Editing a minibinder against protoporphyrinogen oxidase

The surface in question is a patch of helices, loops and short stretches of strand on protoporphyrinogen oxidase from Methanoregulaceae, mixing nonpolar side chains with charged ones. All structures here are predicted, and every binding outcome is computed from them rather than measured.

The target sequence is: MDILPLYSLLLSIFEKGTVMSPRILVAYASVHGSTAGVAEAIGKALQIEGYSVDIAPMKTVSSPGDYDSIVIGAPVYMGKVVGDVKKFVVKHRDALARVPVAAFCIGVAPLGKDPGDVDTIMNIFRTALAPLEPVDVTMFAGKIDMEKLPFMHKWIWKKMDGPVGDFRDWEAIGVWARELPRKLGISAEP

The starting 66-residue binder is: MTYEEYNKLLMEAFENKDADKYREVRDEYAKELLEKSEEDEDDKEAEELYFYLFSDVDIMILKNLQ

Computed backbone of the complex, before any changes:
């Protein structure tokens, strides 16, 4: 009698410890909060689907090799990629080569009228990730946050009567995040 | 250049509607900030300011000057 309840408890604990959700890292480079907010939305969408997800700034990541797959996010503005992305890829080259990687970038090209601008920016982003070959790369629009701007940028923006707001498409971000497990070749359920 | 010098030069470029000068001032300061942040990874202020210079707002300002 007493042994059967204990045996069932031990089996339950053992099964949880043996059947683990794939571990996903969402590593981002951002100081504006726009990329960080997208990274958080992706991570939460994956957590809701049953994955174990860590969301962290690239600078704070020490052991990406502990994950089954990795999502990299960064802003790309005016054809430039933040140096943190290159540092991250160089520092963790061997670990990143051993797991499937997906990537997203944030910028203004999706808000424009020329679809070729998005392709151009994504090619720059892929080049910055080399020799890493992500299974998927996408681009999302960002937000314009006055509180984060340098003084003269705020002053000029007000003089221009510039728009302020969040242009992030949370539905599109959520759709992309839910498609990631298939693209990464992972499943939360055995 | 200093943050105060940057702001002064940027305002002059904007008031003169000089997109080329605006771009030159921004790029020179951004280059200095990037070098500074690469020399000291704990210099979060330089890193943050670098990314503000390439924000969505900056891109729209440049489009307005052209």
């Amino acid at each position: 009698m007493d042994i059967l309840p204990l045996y069932s408890l031990l089996l339950s604990i053992f099964e949880k410890g043996t059947v683990m959700s794939p571990r996903i890292l969402v590593a981002y480079a951002s100081v504006h909060g726009s990329t960080a907010g997208v990274a958080e939305a992706i991570g939460k969408a994956l957590q809701i689907e049953g994955y174990s997800v860590d969301i962290a700034p690239m600078k704070t990541v020490s052991s990406p090799g502990d994950y089954d797959s990795i999502v990299i996010g960064a802003p790309v503005y005016m054809g430039k990629v933040v140096g943190d992305v290159k540092k991250f890829v160089v520092k963790h080259r061997d670990a990143l080569a051993r797991v499937p990687v997906a990537a997203f970038c944030i910028g203004v090209a999706p808000l424009g009228k020329d679809p070729g601008d998005v392709d151009t920016i994504m090619n720059i982003f892929r080049t910055a990730l080399a020799p890493l070959e992500p299974v998927d790369v996408t681009m999302f629009a960002g937000k314009i946050d006055m509180e984060k701007l340098p003084f003269m940028h705020k002053w000029i923006w007000k003089k221009m009567d510039g728009p302020v707001g969040d242009f992030r498409d949370w539905e599109a971000i959520g759709v992309w995040a839910r498609e990631l497990p298939r693209k990464l070749g992972i499943s939360a359920e055995p | 250049m200093t943050y105060e010098e940057y702001n002064k030069l940027l305002m002059e470029a904007f008031e003169n509607k000089d997109a080329d000068k605006y771009r030159e001032v921004r790029d020179e300061y951004a280059k200095e900030l990037l070098e500074k942040s690469e020399e000291d990874e704990d210099d979060k202020e330089a890193e943050e300011l670098y990314f503000y210079l390439f924000s969505d707002v900056d891109i729209m300002i440049l489009k307005n000057l052209q």

Each step edits the reference, meaning the best design so far. Initially that is the starting binder, which cannot be placed on the target with confidence.

The first step combines p.Glu38Ile in binder helix 2 with p.Glu48Leu and p.Tyr52Trp in helix 3, where no contacts can yet be assigned. Would these edits change predicted binding? Yes, it is weaker, and they are dropped. Neither design has a reliable placement, so contacts cannot explain why.

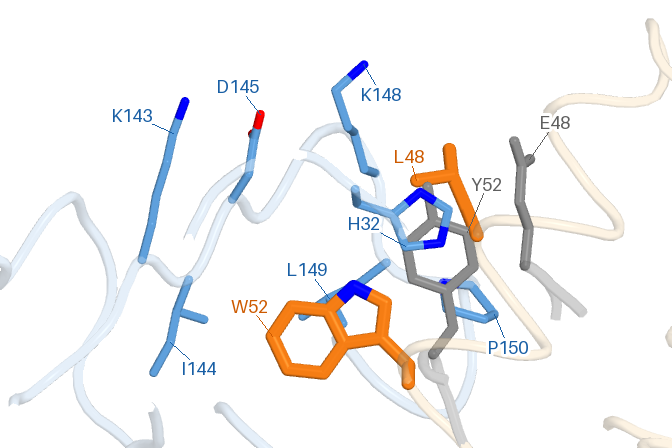
The p.Tyr52Trp and p.Glu48Leu sites with target His32, Lys148, Leu149 and Pro150, with old side chains gray, new ones orange and target residues blue. Only one of the repeated predictions is pictured each time, with dashes for its possible hydrogen bonds; the text counts only contacts that most of the models share.

In helix 1, p.Tyr6Phe removes a hydroxyl from a residue with no established partner. What does it do to predicted affinity? It leaves it about the same. The placement remains uncertain, and Tyr6 stays.

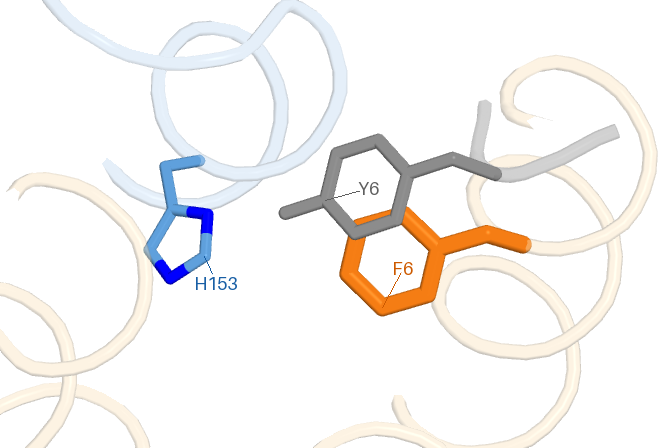
The p.Tyr6Phe site with target His153.

Next come p.Val57Met, p.Asp58Asn and p.Asn64His, all in helix 4 and all without known contacts. What is the computed verdict? Favourable: binding improves, and this becomes the reference. The binder now docks confidently, with Met57 against target Val108, Leu149 and Trp157, Asn58 grazing target His153, and His64 on target Met160. Longer nonpolar reach and one less negative charge may both help, but no edit can be credited alone.

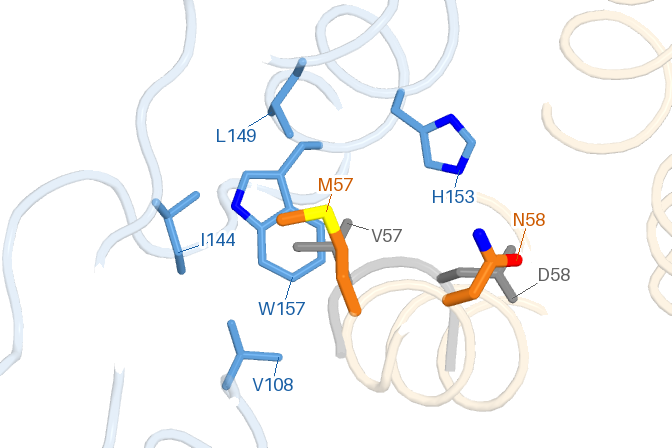
The p.Val57Met and p.Asp58Asn sites in superimposed designs, with target Val108, Leu149, His153 and Trp157.

The edit p.Glu41Asp shortens a loop residue that brushes target Lys87. Is the variant predicted to be a stronger binder? No, it is about equivalent, and Glu41 stays. Aspartate finds no steady partner, suggesting that this light contact contributes little here.

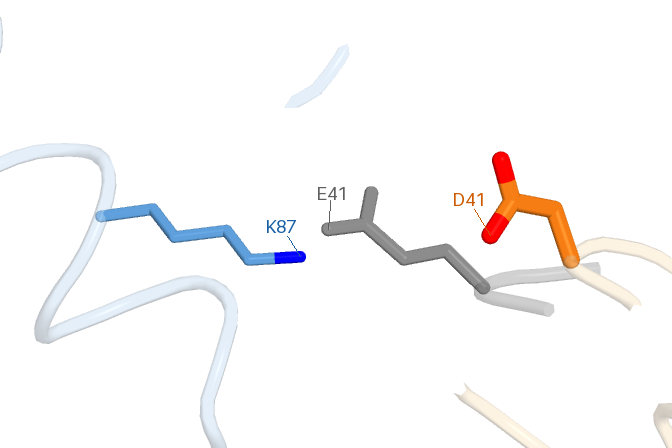
The p.Glu41Asp site with target Lys87.

In helix 2, p.Ser37Ile replaces a serine that makes no lasting contact with the target. Is predicted binding gained or reduced? Gained, and the edit joins the reference. Isoleucine makes no lasting contact either, while binder Tyr3, Leu10 and Tyr52 lose their contacts with target Phe151, Ile156 and Lys148, respectively. The contacts do not explain the gain.

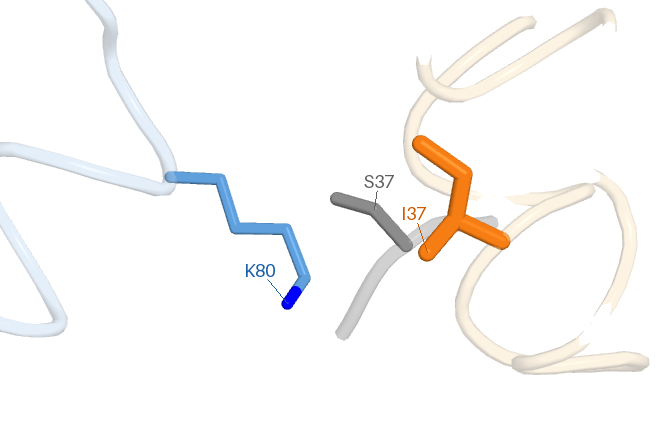
The p.Ser37Ile site with target Lys80.

Binder Met11, in helix 1, rests on target Phe151, Met152 and Trp155. Does p.Met11Phe do anything to modelled binding? Yes, it weakens it greatly, and Met11 stays. The ring keeps target Met152 and Trp155 but loses Phe151. Binder Tyr52 also gives up its backbone hydrogen bond and packing with target His153, picking up Lys148 instead. A rigid ring probably fits this cluster less well than flexible methionine, disturbing the neighbouring helix.

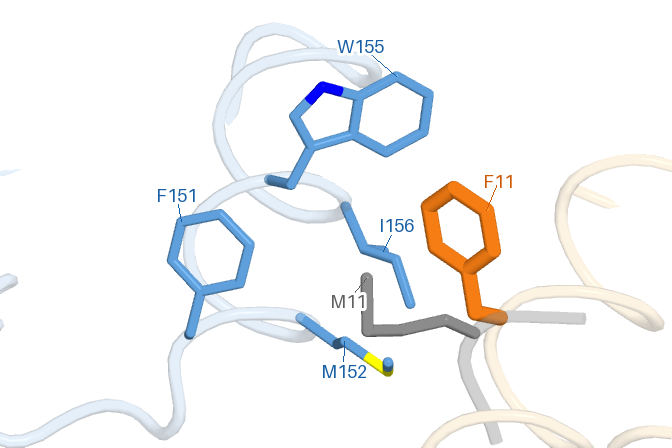
The p.Met11Phe site with target Phe151, Met152, Trp155 and Ile156.

Binder Met57, in helix 4, currently lies against target Leu149 and Trp157. Would p.Met57Lys make the binder hold the target any differently? Yes, far more weakly in the prediction, so it is discarded. The binder can no longer be docked confidently. Lysine is similarly long and flexible, but burying its charge among nonpolar side chains is likely to be costly.

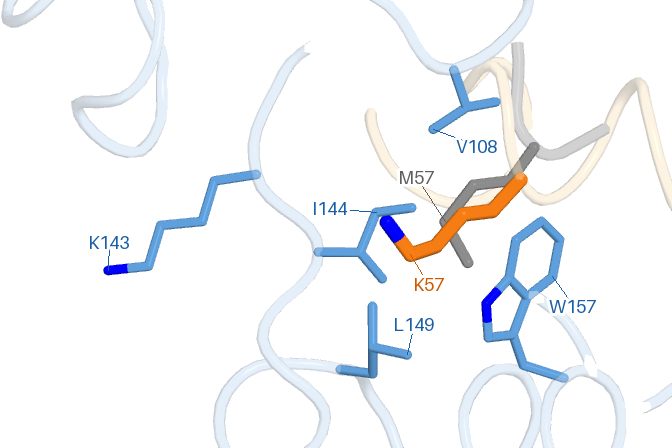
The p.Met57Lys site in superimposed designs, with target Val108, Leu149 and Trp157.

Binder Tyr22, in helix 2, leans on target Ile156. What does p.Tyr22Phe do to expected affinity? It leaves it essentially alone, and the reference stands. Phenylalanine keeps the same contact, so the hydroxyl appears dispensable.

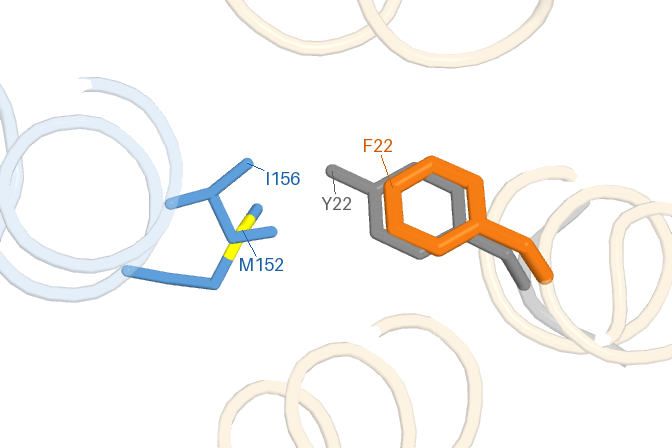
The p.Tyr22Phe site with target Met152 and Ile156.

Binder Glu48, in helix 3, only skims target Lys148. What is the verdict on p.Glu48Trp? Neutral: predicted binding is about unchanged, and Glu48 stays. Tryptophan hydrogen-bonds to the backbone of target Lys148 and lies against that residue, Leu149 and Pro150. These extra contacts bring no net benefit, perhaps because accommodating the large ring has its own cost.

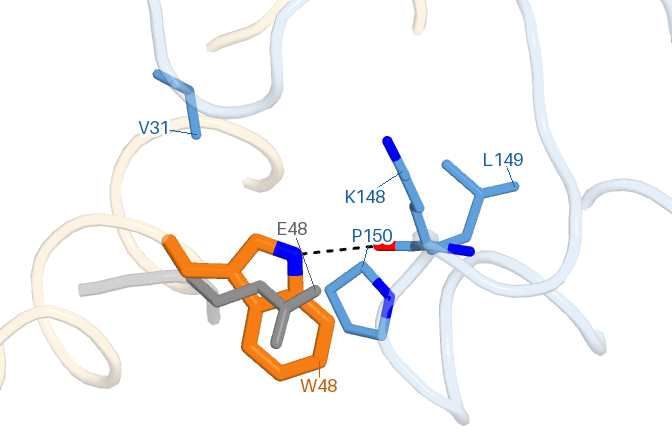
The p.Glu48Trp site with target Lys148, Leu149 and Pro150.

Binder Phe54, in helix 3, forms a backbone-to-backbone hydrogen bond with target Met78. Is the p.Phe54Thr variant a stronger binder in the model? Yes, much stronger, and it becomes the reference. Threonine keeps that bond, while binder Ile59 gains contact with target Asp117 and binder Met60 with target Leu111. Removing a bulky ring may let helix 4 settle closer to the target.

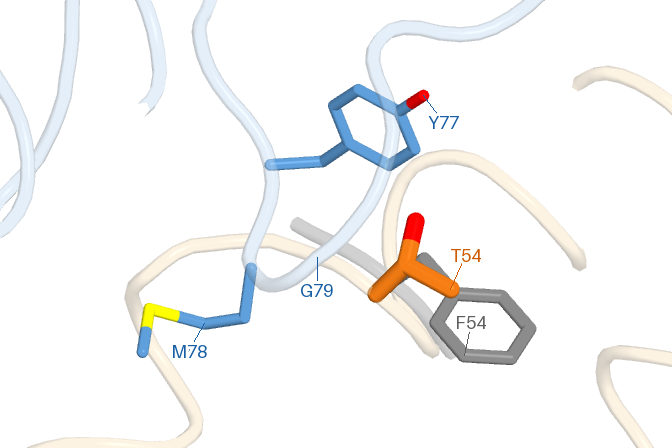
The p.Phe54Thr site with target Tyr77, Met78 and Gly79.

Binder Leu10, in helix 1, sits on target Met152. Is computed binding gained or reduced with p.Leu10Ala? Reduced, so Leu10 stays. Alanine still touches target Met152, as binder Tyr6 now does too, and binder Tyr3 hydrogen-bonds to the backbone of target Phe151. These additions apparently cannot replace leucine's larger nonpolar surface.

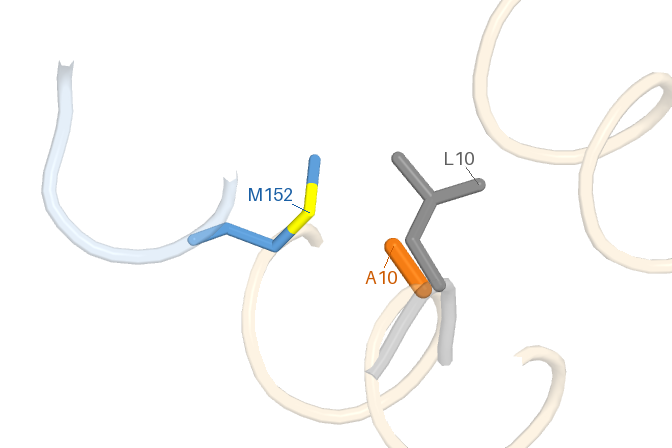
The p.Leu10Ala site with target Met152.

The edit p.Met11Gln returns to the methionine nestled against target Phe151, Met152 and Trp155. Does it do anything to predicted binding? Yes, it weakens it, and it is set aside. Like phenylalanine, glutamine keeps target Met152 and Trp155 but loses Phe151. Binder Tyr52 again loses its backbone bond to target His153, and binder Glu48 its hydrogen bond to target His32, amid other shifts. Together, the variants suggest that this site favors a side chain both flexible and nonpolar.

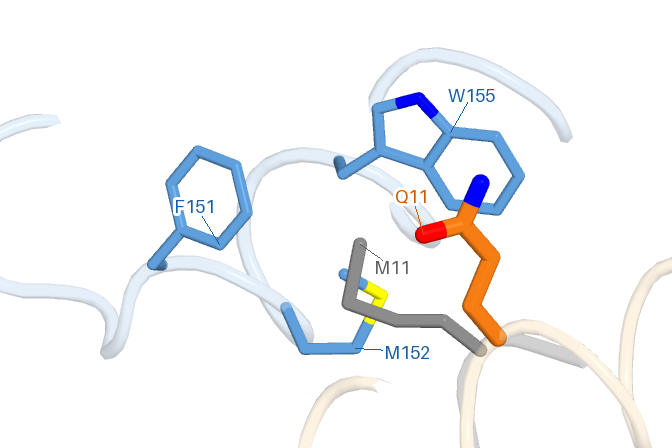
The p.Met11Gln site with target Phe151, Met152 and Trp155.

The next step joins p.Glu15Tyr in helix 1 with p.Glu47Met and p.Leu49Phe in helix 3. Binder Glu15 rests on target Trp155, Glu47 forms a salt bridge with target Lys59, and Leu49 meets target Pro150. Would the trio alter expected binding? Yes, it is weaker, and none is kept. Tyr15 only brushes the tryptophan, Met47 has no steady partner, and Phe49 retains the proline. Losing the salt bridge is a plausible cause, though the effects cannot be separated.

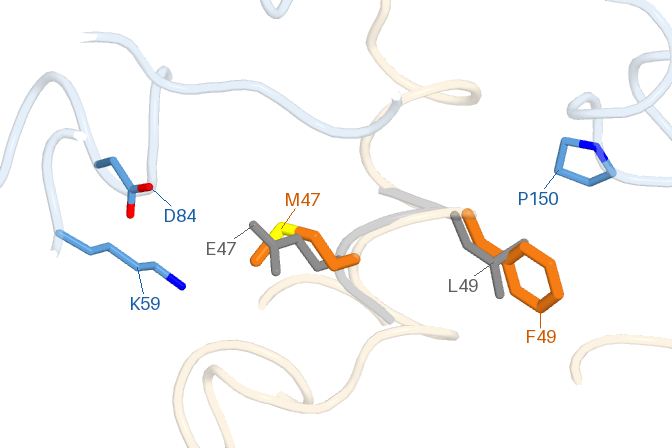
The p.Leu49Phe and p.Glu47Met sites with target Lys59, Asp84 and Pro150.

Another step combines p.Met11Leu, p.Tyr50Leu and p.Asp56Leu. Binder Met11 meets target Phe151, Met152 and Trp155, while Tyr50 in helix 3 covers target Tyr77 and Val82. Asp56 in helix 4 nestles against target Gly107, Val108 and Ile121, hydrogen-bonding to the backbone of Val108 and Ala109. What do these edits do to predicted affinity? They reduce it sharply and are dropped. No reliable placement survives. Leucine cannot make aspartate's side-chain hydrogen bonds, which may matter, but the other edits could share the blame.

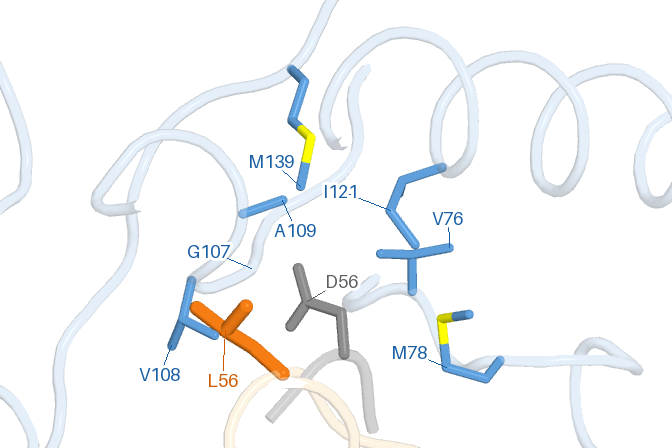
The p.Asp56Leu site in superimposed designs, with target Gly107, Val108, Ala109 and Ile121.

Binder Phe51, in helix 3, lies on target Val31 and Pro75. What is the computed verdict on p.Phe51Ile? Unfavourable, with weaker binding, so Phe51 stays. Isoleucine keeps target Val31 but trades Pro75 for Tyr77, which binder Ser55 now touches too. The shorter, branched side chain probably fills the space beside the proline less well.

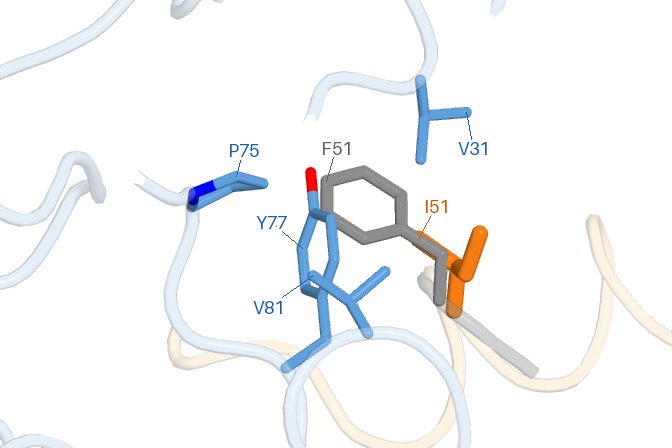
The p.Phe51Ile site with target Val31, Pro75 and Tyr77.

The best design overall carries p.Ser37Ile, p.Phe54Thr, p.Val57Met, p.Asp58Asn and p.Asn64His. It has a confident interface and is predicted to bind far better than the start.

Its sequence is: MTYEEYNKLLMEAFENKDADKYREVRDEYAKELLEKIEEDEDDKEAEELYFYLTSDMNIMILKHLQ

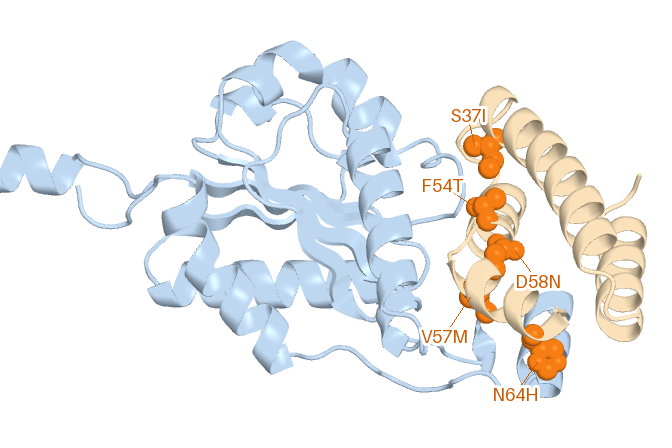
The whole final complex, with the target pale blue, the binder pale orange and side chains that differ from the start as orange spheres.

The predictions favor nonpolar packing at several binder positions: methionine at 57 against target Val108, Leu149 and Trp157, methionine at 11 against target Phe151, Met152 and Trp155, leucine at 10 on target Met152, and phenylalanine at 51 on target Val31 and Pro75. At 54 they strongly prefer the smaller threonine to phenylalanine, and at 37 isoleucine to serine, for reasons unclear.

The modelled interface also supports keeping binder Asp56 bonded to the target backbone, Glu47 paired with target Lys59, and Tyr50 on target Tyr77, although these were changed only in combinations. Binder positions 22, 41 and 48 tolerate the single edits tried. What the predictions discourage is a positive charge at 57, a rigid ring or polar amide at 11, and smaller side chains at 10 or 51.